# Side-chain substitutions in a minibinder for a polyketide cyclase

The target is a polyketide cyclase from Actinomycetes, or possibly one domain of it: MSQRGRAGVEHEVSRQVEAAAGVVWQVMIDVERWPEWTDSVTAVRRLDDGPFGLGSQVRIKQPGLPATVWRVTDFQRHKSFTWFTHSPGVRTFGFHRLVAESDGGVTVRLGIEQRGLLAPLAGMFLTGLTRRHVETEARSLKRRCERR

The starting design is a helical minibinder of 94 residues: DEELLIEFFMAHAEFVRLFANPTSEEMAKAKKILDAEIKKLIDLAAEKEQAIKDSGNGKLTPKQLKKFKKEAMKLLRKFIKDTKKGRKVYEKNQ

Predicted complex (target, then binder):
Amino acid sequence: MSQRGRAGVEHEVSRQVEAAAGVVWQVMIDVERWPEWTDSVTAVRRLDDGPFGLGSQVRIKQPGLPATVWRVTDFQRHKSFTWFTHSPGVRTFGFHRLVAESDGGVTVRLGIEQRGLLAPLAGMFLTGLTRRHVETEARSLKRRCERR
Amino acid sequence: DEELLIEFFMAHAEFVRLFANPTSEEMAKAKKILDAEIKKLIDLAAEKEQAIKDSGNGKLTPKQLKKFKKEAMKLLRKFIKDTKKGRKVYEKNQ
């Protein structure tokens, strides 16, 4: 828990994906194609040119939530990235992590964390919606990657 | 219920933007009223957290949860409505 922020929604999903880590990574970072494979995202627009990475800004629309701009705040090629969006009183982080397995597959960990003075209101009302979005994203990513 | 909270956050973002620098006493008075409504929401969330701690098992009863949600919805609707009044005060003072 943050020393200065109250917690709202916190949720993480792990999925084993039977595909090469490089394949999974490329699907994950091709963010403008997410609406093609997950119903948890309806629109994505990159706001900058060049490769997706640290500092990239992306406008994202999800069902039941207003569109917001997310900025990549941590990026470790082929391993993980975190992006961040905010509104007054709420800071929201999206975590995306791959753990390569010795058997050639990969474990995908996707999560969301909210902090801030108003974040507990999000926890009171949005836990179900947000959990469904993360779970849908994880399941859909597995399906997309395992189809080749 | 999720739709109401989303509408609240949109209204709150507008309030913060329009009242960042109140330029008149009328605007400052409106900001004070809306700030007090936000404080009530924060206090309600704190009250819920304390009730969870006081439960001994980390859970609220369904009755307690319904009570907190009902009061929260009341406060959210009031803030959304009063933000519309605040916007009119802002426009008048431009």
């Amino acid at each position: 828990m943050s020393q200065r922020g109250r917690a709202g929604v916190e949720h993480e999903v792990s999925r084993q994906v039977e595909a090469a880590a490089g394949v999974v990574w490329q699907v994950m970072i091709d963010v403008e194609r997410w609406p093609e494979w997950t119903d948890s995202v309806t629109a994505v627009r990159r706001l900058d040119d060049g490769p997706f990475g640290l500092g990239s800004q992306v406008r994202i629309k999800q069902p039941g939530l207003p569109a917001t701009v997310w900025r990549v705040t941590d990026f470790q090629r082929h391993k993980s990235f975190t992006w961040f969006t905010h509104s007054p009183g709420v800071r929201t982080f999206g975590f995306h992590r791959l753990v390569a397995e010795s058997d050639g597959g990969v474990t995908v960990r996707l999560g969301i964390e909210q902090r801030g003075l108003l974040a507990p209101l999000a926890g009171m009302f949005l836990t179900g919606l947000t959990r469904r979005h993360v779970e849908t994203e994880a399941r859909s990513l597995k399906r997309r990657c395992e189809r080749r | 219920d999720e739709e109401l909270l989303i509408e609240f956050f949109m209204a709150h973002a507008e309030f913060v933007r329009l009242f960042a620098n109140p330029t008149s006493e009328e605007m400052a008075k409106a900001k004070k009223i809306l700030d007090a409504e936000i404080k009530k929401l924060i206090d309600l969330a704190a009250e819920k957290e304390q009730a969870i701690k006081d439960s001994g098992n980390g859970k609220l009863t369904p009755k307690q949860l319904k009570k907190f949600k009902k009061e929260a919805m009341k406060l959210l609707r009031k803030f959304i409505k009063d933000t519309k009044k605040g916007r009119k005060v802002y426009e008048k003072n431009q």

The site is largely hydrophobic. A helical stretch of the target presents Leu118, Pro120, Leu121, Met124, Phe125, Leu126 and Leu129, with Val90 on a nearby strand and Leu65, Pro66 and Pro88 in loops. The binder's first helix reaches across the helical stretch, strand and loops. Its second helix lies against the target from Leu117 to Met124, and its third meets the target's Phe125.

All structures and binding effects here come from computation, not experiment. Each variant is made from, and compared with, the working design, meaning the best one so far.

Variant 1. K48V is expected to strengthen the complex greatly. Lys48, on the binder's second helix, rests against the target's Met124, and valine keeps that contact while adding Pro120. A compact, nonpolar side chain probably suits these two hydrophobic partners better than a long, charged one. Contacts also shift farther away, with the binder's Phe9 leaving the target's Leu118 for Ser87 and Pro88, so the benefit may not be purely local. K48V enters the working design.

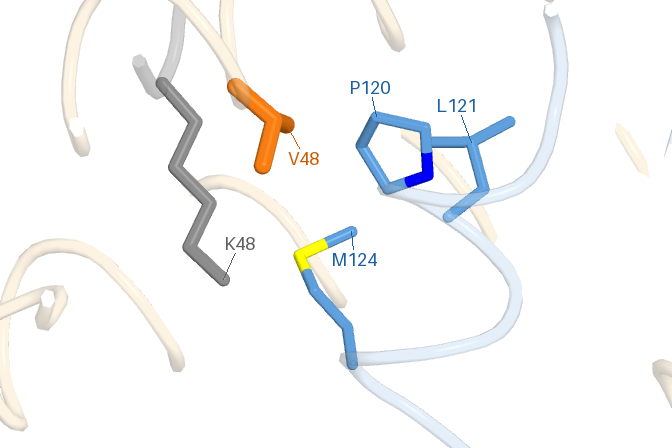
K48V beside the target's Pro120, Leu121 and Met124, with the old side chain in gray, the new one in orange and target residues in blue. Throughout, dashed lines are the polar contacts of just the one model drawn; the text follows the consensus of the predictions, so the two can differ.

Variant 2. One would expect E2S to bind about as tightly as the working design. Glu2, early in the binder's first helix, lies against the target's Leu126 and Leu129, which the shorter serine only grazes. That packing seems to contribute little, and Glu2 stays.

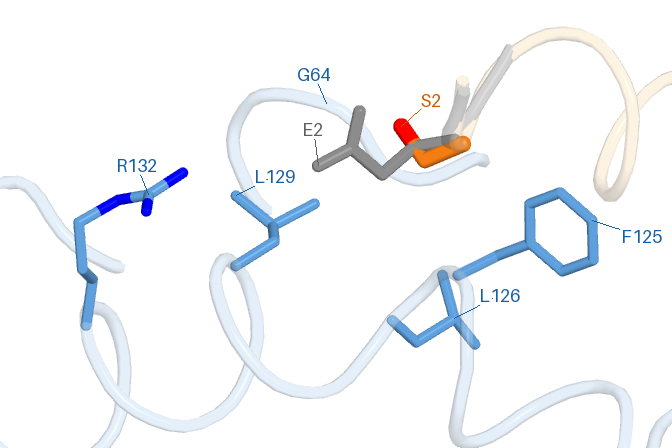
E2S with the target's Gly64, Phe125, Leu126, Leu129 and Arg132.

Variant 3. Under F9D, predicted binding is far worse. Phe9, on the binder's first helix, sits against the target's Ser87, Pro88 and Val90. The variant cannot be placed reliably, so its contacts are unknown. A likely explanation is that aspartate removes a large nonpolar surface and brings a charge to a patch with little to compensate for it. Phe9 is kept.

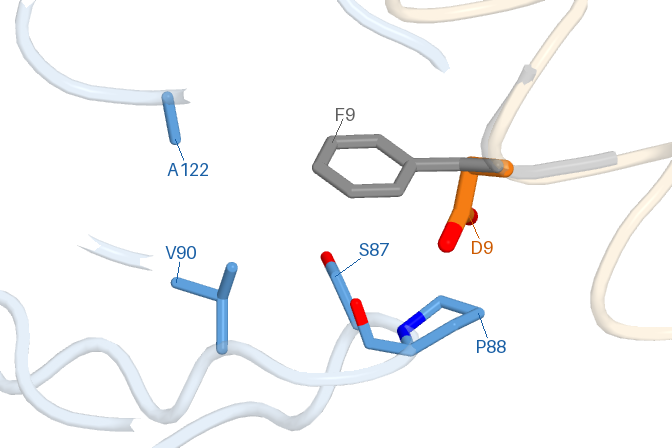
F9D, laid onto the working design's pose, near the target's Ser87, Pro88, Val90 and Ala122.

Variant 4. Taken on its own, F68V is predicted to disfavor binding. On the binder's third helix, both side chains touch the target's Met124. With valine, however, the binder's Leu60 loses Met124 and its Ala45 loses the target's Leu118. The larger ring may support the surrounding packing as well as making its own contact. Phe68 remains.

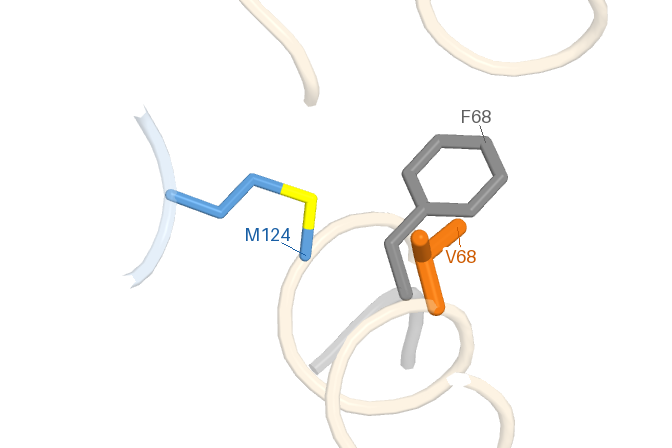
F68V next to the target's Met124.

Variant 5. Next is L41K/L65A, which is modelled as a looser binder than the working design. Lysine at 41, on the second helix, still reaches the target's Leu121, but alanine at 65, on the third, gives up leucine's hold on the target's Met124. That methionine also loses its contact with the binder's Leu60 and a backbone hydrogen bond from the binder's Lys69. Either thinner packing or a charge beside a leucine could be responsible, and neither substitution is kept.

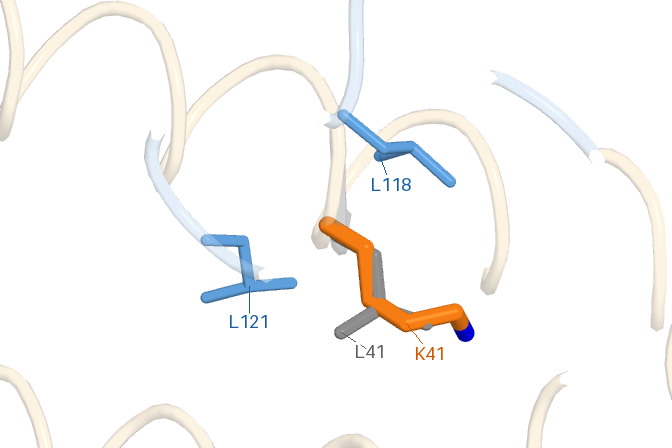
L41K with the target's Leu118 and Leu121.

Variant 6. L41V/L76F is expected to strengthen the complex. The binder's Leu41 presses on the target's Leu121, whereas valine only brushes it. On the third helix, phenylalanine at 76 keeps leucine's contact with the target's Phe125 and extends to Leu121. The binder's Ala13 and Val16 also pick up the target's Pro88. The ring may take over space that the smaller valine frees, though neither change is tested alone. Both are carried forward.

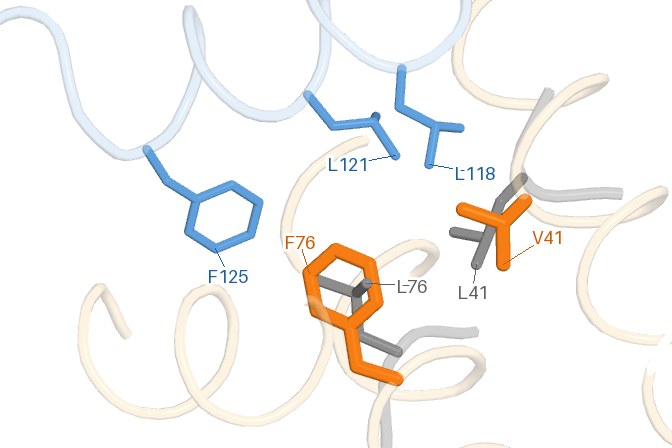
L41V/L76F around the target's Leu118, Leu121 and Phe125.

Variant 7. One would expect L5I/A72I to hold the target about as well as the working design does. At binder position 5, isoleucine keeps the target's Phe125 and Leu126 and adds Leu121. At 72, where alanine meets only Phe125, isoleucine also reaches Leu121 and Met124. The extra contacts bring no evident gain, perhaps because fitting in the added bulk has a cost. The pair is set aside.

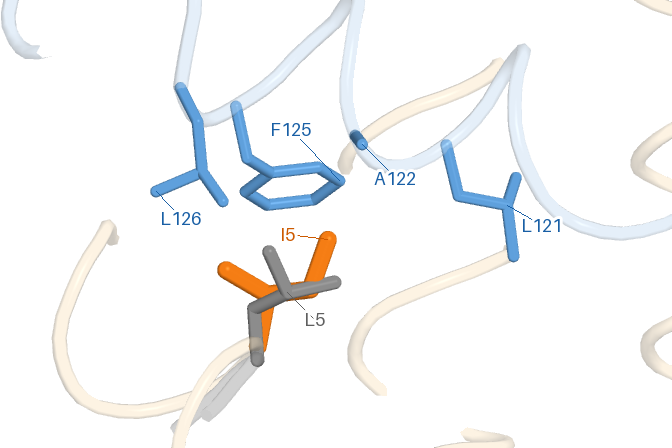
L5I among the target's Leu121, Ala122, Phe125 and Leu126.

Variant 8. Under L5A, computed binding is better. Alanine retains the target's Phe125 but lets go of Leu126, while its neighbors on the binder's first helix gain partners: Ile6 takes up Leu126, Phe9 reaches the target's Ala122, and Glu2 forms a salt bridge with the target's Arg132. A small side chain here plausibly lets the whole helix settle more comfortably. L5A joins the working design.

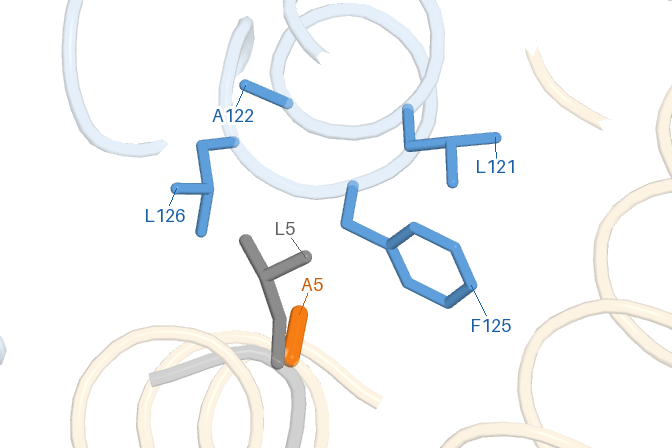
L5A facing the target's Leu121, Ala122, Phe125 and Leu126.

Variant 9. Taken as a pair, A46S/K69R appears neutral for predicted binding. The binder's Ala46 hardly reaches the target's Arg6, while serine makes a hydrogen bond to it. The binder's Lys69 lies against the target's Met124 and Phe125, and arginine keeps Phe125 while hydrogen bonding to the Met124 backbone. Such bonds replace ones to water, which may be why there is no clear return. Neither change is adopted.

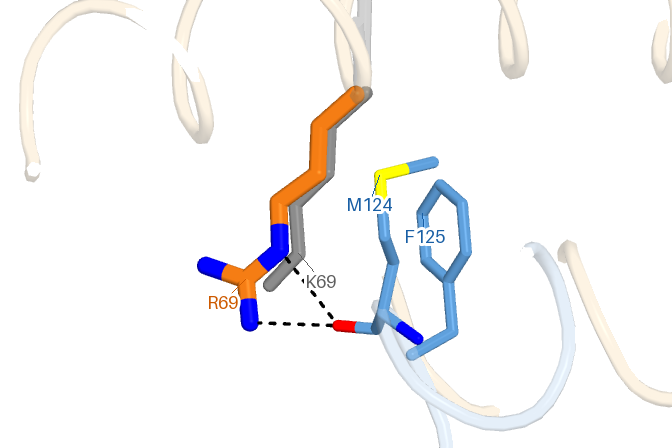
K69R alongside the target's Met124 and Phe125.

Variant 10. With A45W, the result is predicted to be a far looser binder. Ala45, on the binder's second helix, nestles among the target's Leu118, Pro120 and Leu121. Tryptophan meets Pro120 and Met124 instead, and the binder's Ile6, Phe8 and Val48 lose the target's Pro66, Leu118 and Pro120, respectively. Although a little packing is gained elsewhere, the rigid double ring seems too large to fit without disturbing the interface. Ala45 stays.

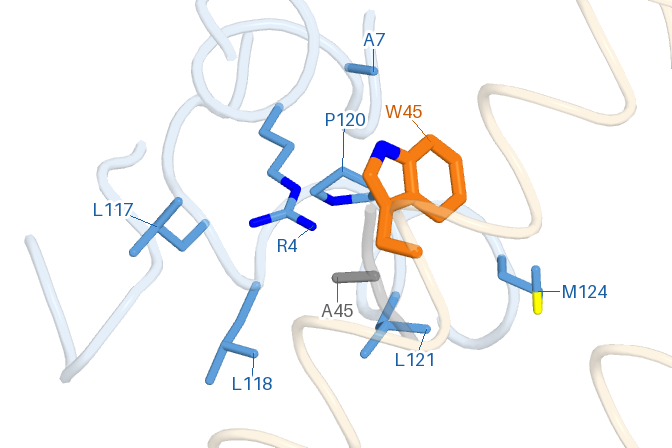
A45W with nearby target residues, including Leu118, Pro120, Leu121 and Met124.

Variant 11. E2F is expected to leave the strength of the complex about unchanged. The binder's Glu2 now touches the target's Leu126 and pairs with Arg132, and phenylalanine trades both for the target's Gly64 and Leu129. The exchange may be even, or, as the earlier serine suggests, this position may simply matter little. Glu2 is retained.

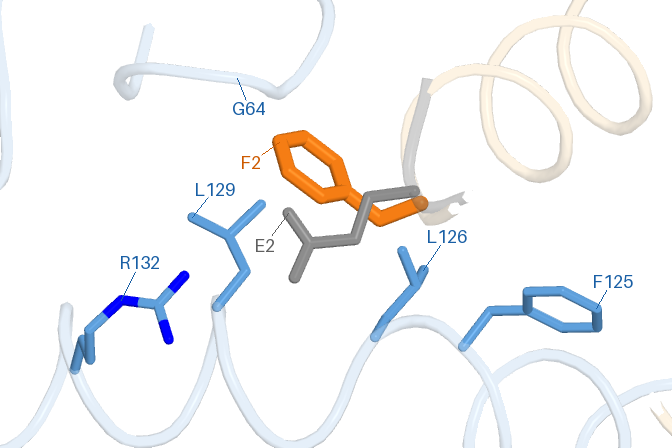
E2F near the target's Gly64, Phe125, Leu126, Leu129 and Arg132.

Variant 12. One would expect D1K to bind much as the working design does. Aspartate and lysine both lean on the target's Phe125 from the binder's N-terminus. Neither has a charged partner on the target, which could explain why reversing the charge makes so little difference. Asp1 stays.

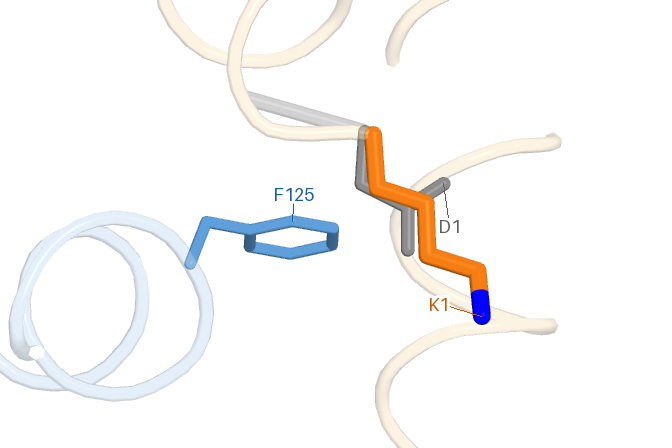
D1K beside the target's Phe125.

Variant 13. Under I6L/F9Y, modelled binding is worse. At binder position 6, leucine keeps the target's Leu126 and adds Leu129, but abandons the loop residues Leu65 and Pro66. Tyrosine at 9 keeps the target's Val90, Leu118 and Ala122, adds Leu126, and hydrogen bonds to the backbone of Leu118 and Ala122. Losing the loop or burying a hydroxyl may outweigh those additions, but this variant cannot separate the two. Both changes are dropped.

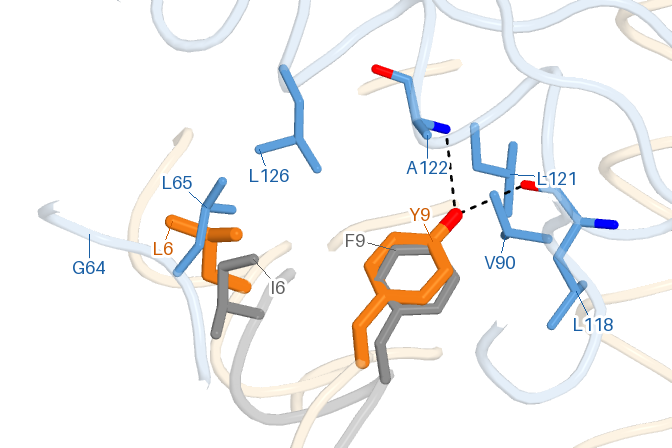
I6L/F9Y with target residues including Leu65, Val90, Leu118, Ala122 and Leu126.

Variant 14. On its own, D1T is predicted to be neutral for binding. Threonine only skims the target's Phe125, where aspartate makes fuller contact. Together with the lysine result, this suggests that the binder's first residue carries little of the interface. The working design is unchanged.

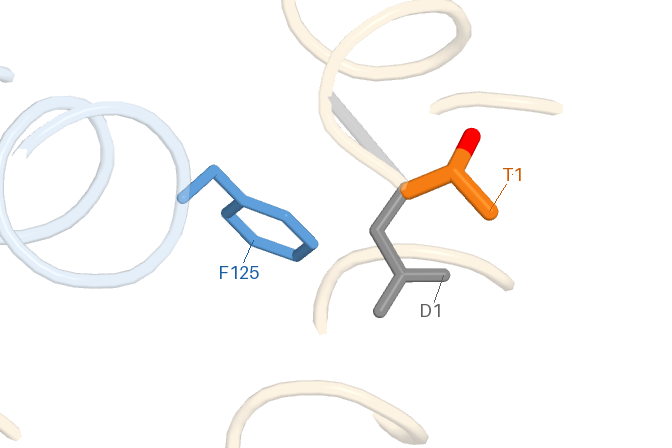
D1T next to the target's Phe125.

Variant 15. A45L gives a binder computed to be about as tight as the working design. Like alanine, leucine touches the target's Leu118, Pro120 and Leu121. Around it, the binder's Phe8, Phe9 and Ile42 lose Leu118, while both phenylalanines gain Leu121. The interface can apparently rearrange around a moderate, flexible side chain more readily than around tryptophan. Alanine is kept.

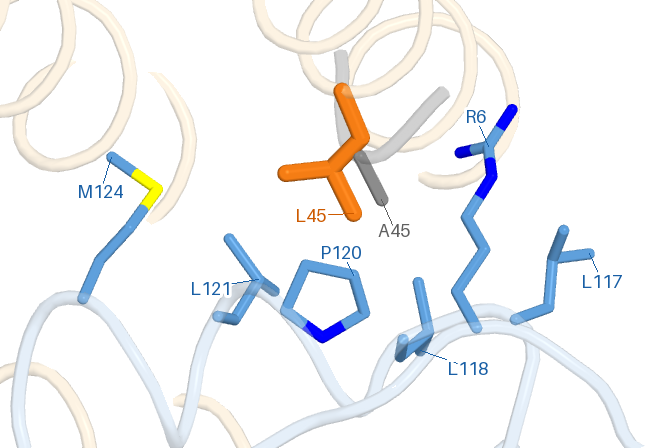
A45L amid target residues including Leu118, Pro120, Leu121 and Met124.

Variant 16. M73V is expected to leave the complex about as stable as before. Methionine and valine both contact the target's Phe125 from the binder's third helix, so a shorter nonpolar side chain seems sufficient. Met73 remains.

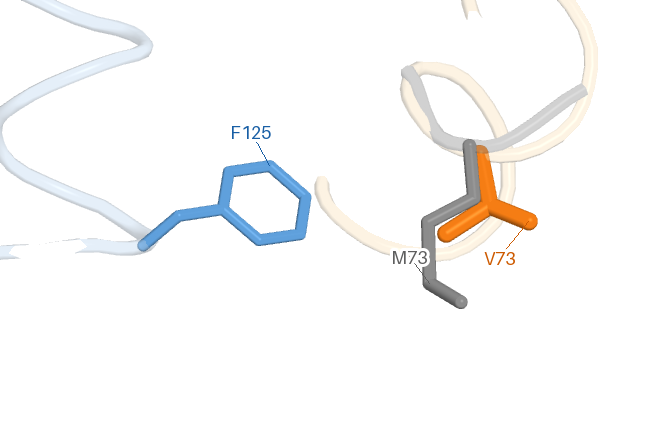
M73V against the target's Phe125.

Variant 17. One would expect E2S/I52Q to roughly match the working design in affinity. Serine at binder position 2 forfeits the salt bridge to the target's Arg132 and most of the contact with Leu126. Position 52, on the second helix, has no consistent target contact as either isoleucine or glutamine. The salt bridge again looks dispensable, and neither change is carried forward.

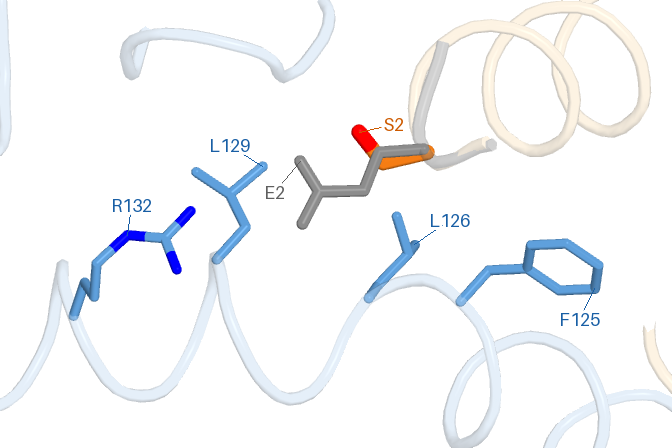
E2S with the target's Phe125, Leu126, Leu129 and Arg132.

The best design overall carries L5A/L41V/K48V/L76F. Its interface is modelled with confidence, and it is predicted to bind far better than the start.

Its sequence is: DEELAIEFFMAHAEFVRLFANPTSEEMAKAKKILDAEIKKVIDLAAEVEQAIKDSGNGKLTPKQLKKFKKEAMKLFRKFIKDTKKGRKVYEKNQ

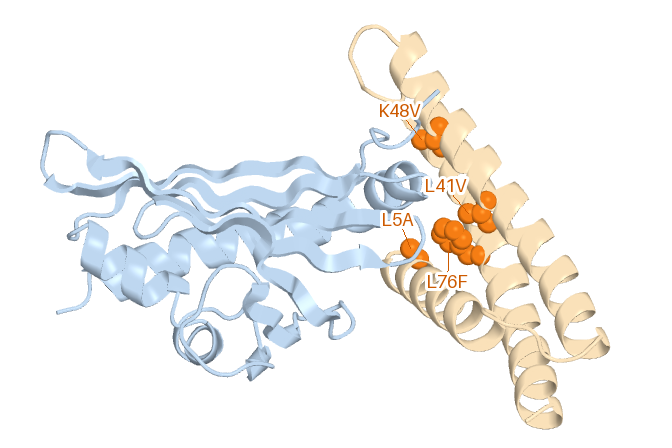
The whole final complex, with the target in pale blue, the binder in pale orange and the side chains that differ from the start as orange spheres.

For this target, the predictions favor a well-fitted nonpolar surface around its Leu118, Pro120, Leu121, Met124 and Phe125. On the binder's first helix, that means phenylalanine at 9 and a small alanine at 5, with Ile6 reaching the target's Leu65 and Pro66. On the second, they favor valine over lysine at 48, and alanine or leucine at 45. On the third, they favor Phe68 beside the target's Met124, which the binder's Leu65 also covers, and Phe76 spanning the target's Leu121 and Phe125, at least when paired with valine at 41.

Binder positions 1, 2 and 73 tolerate the substitutions tried, and extra hydrogen bonds or contacts do not reliably improve predicted binding. The predictions argue against aspartate at 9, a residue as bulky as tryptophan at 45, and shrinking Phe68 to valine. They also disfavor L41K/L65A, which adds a charge and removes packing on the hydrophobic patch, and I6L/F9Y, which adds a hydroxyl there and releases the target's loop.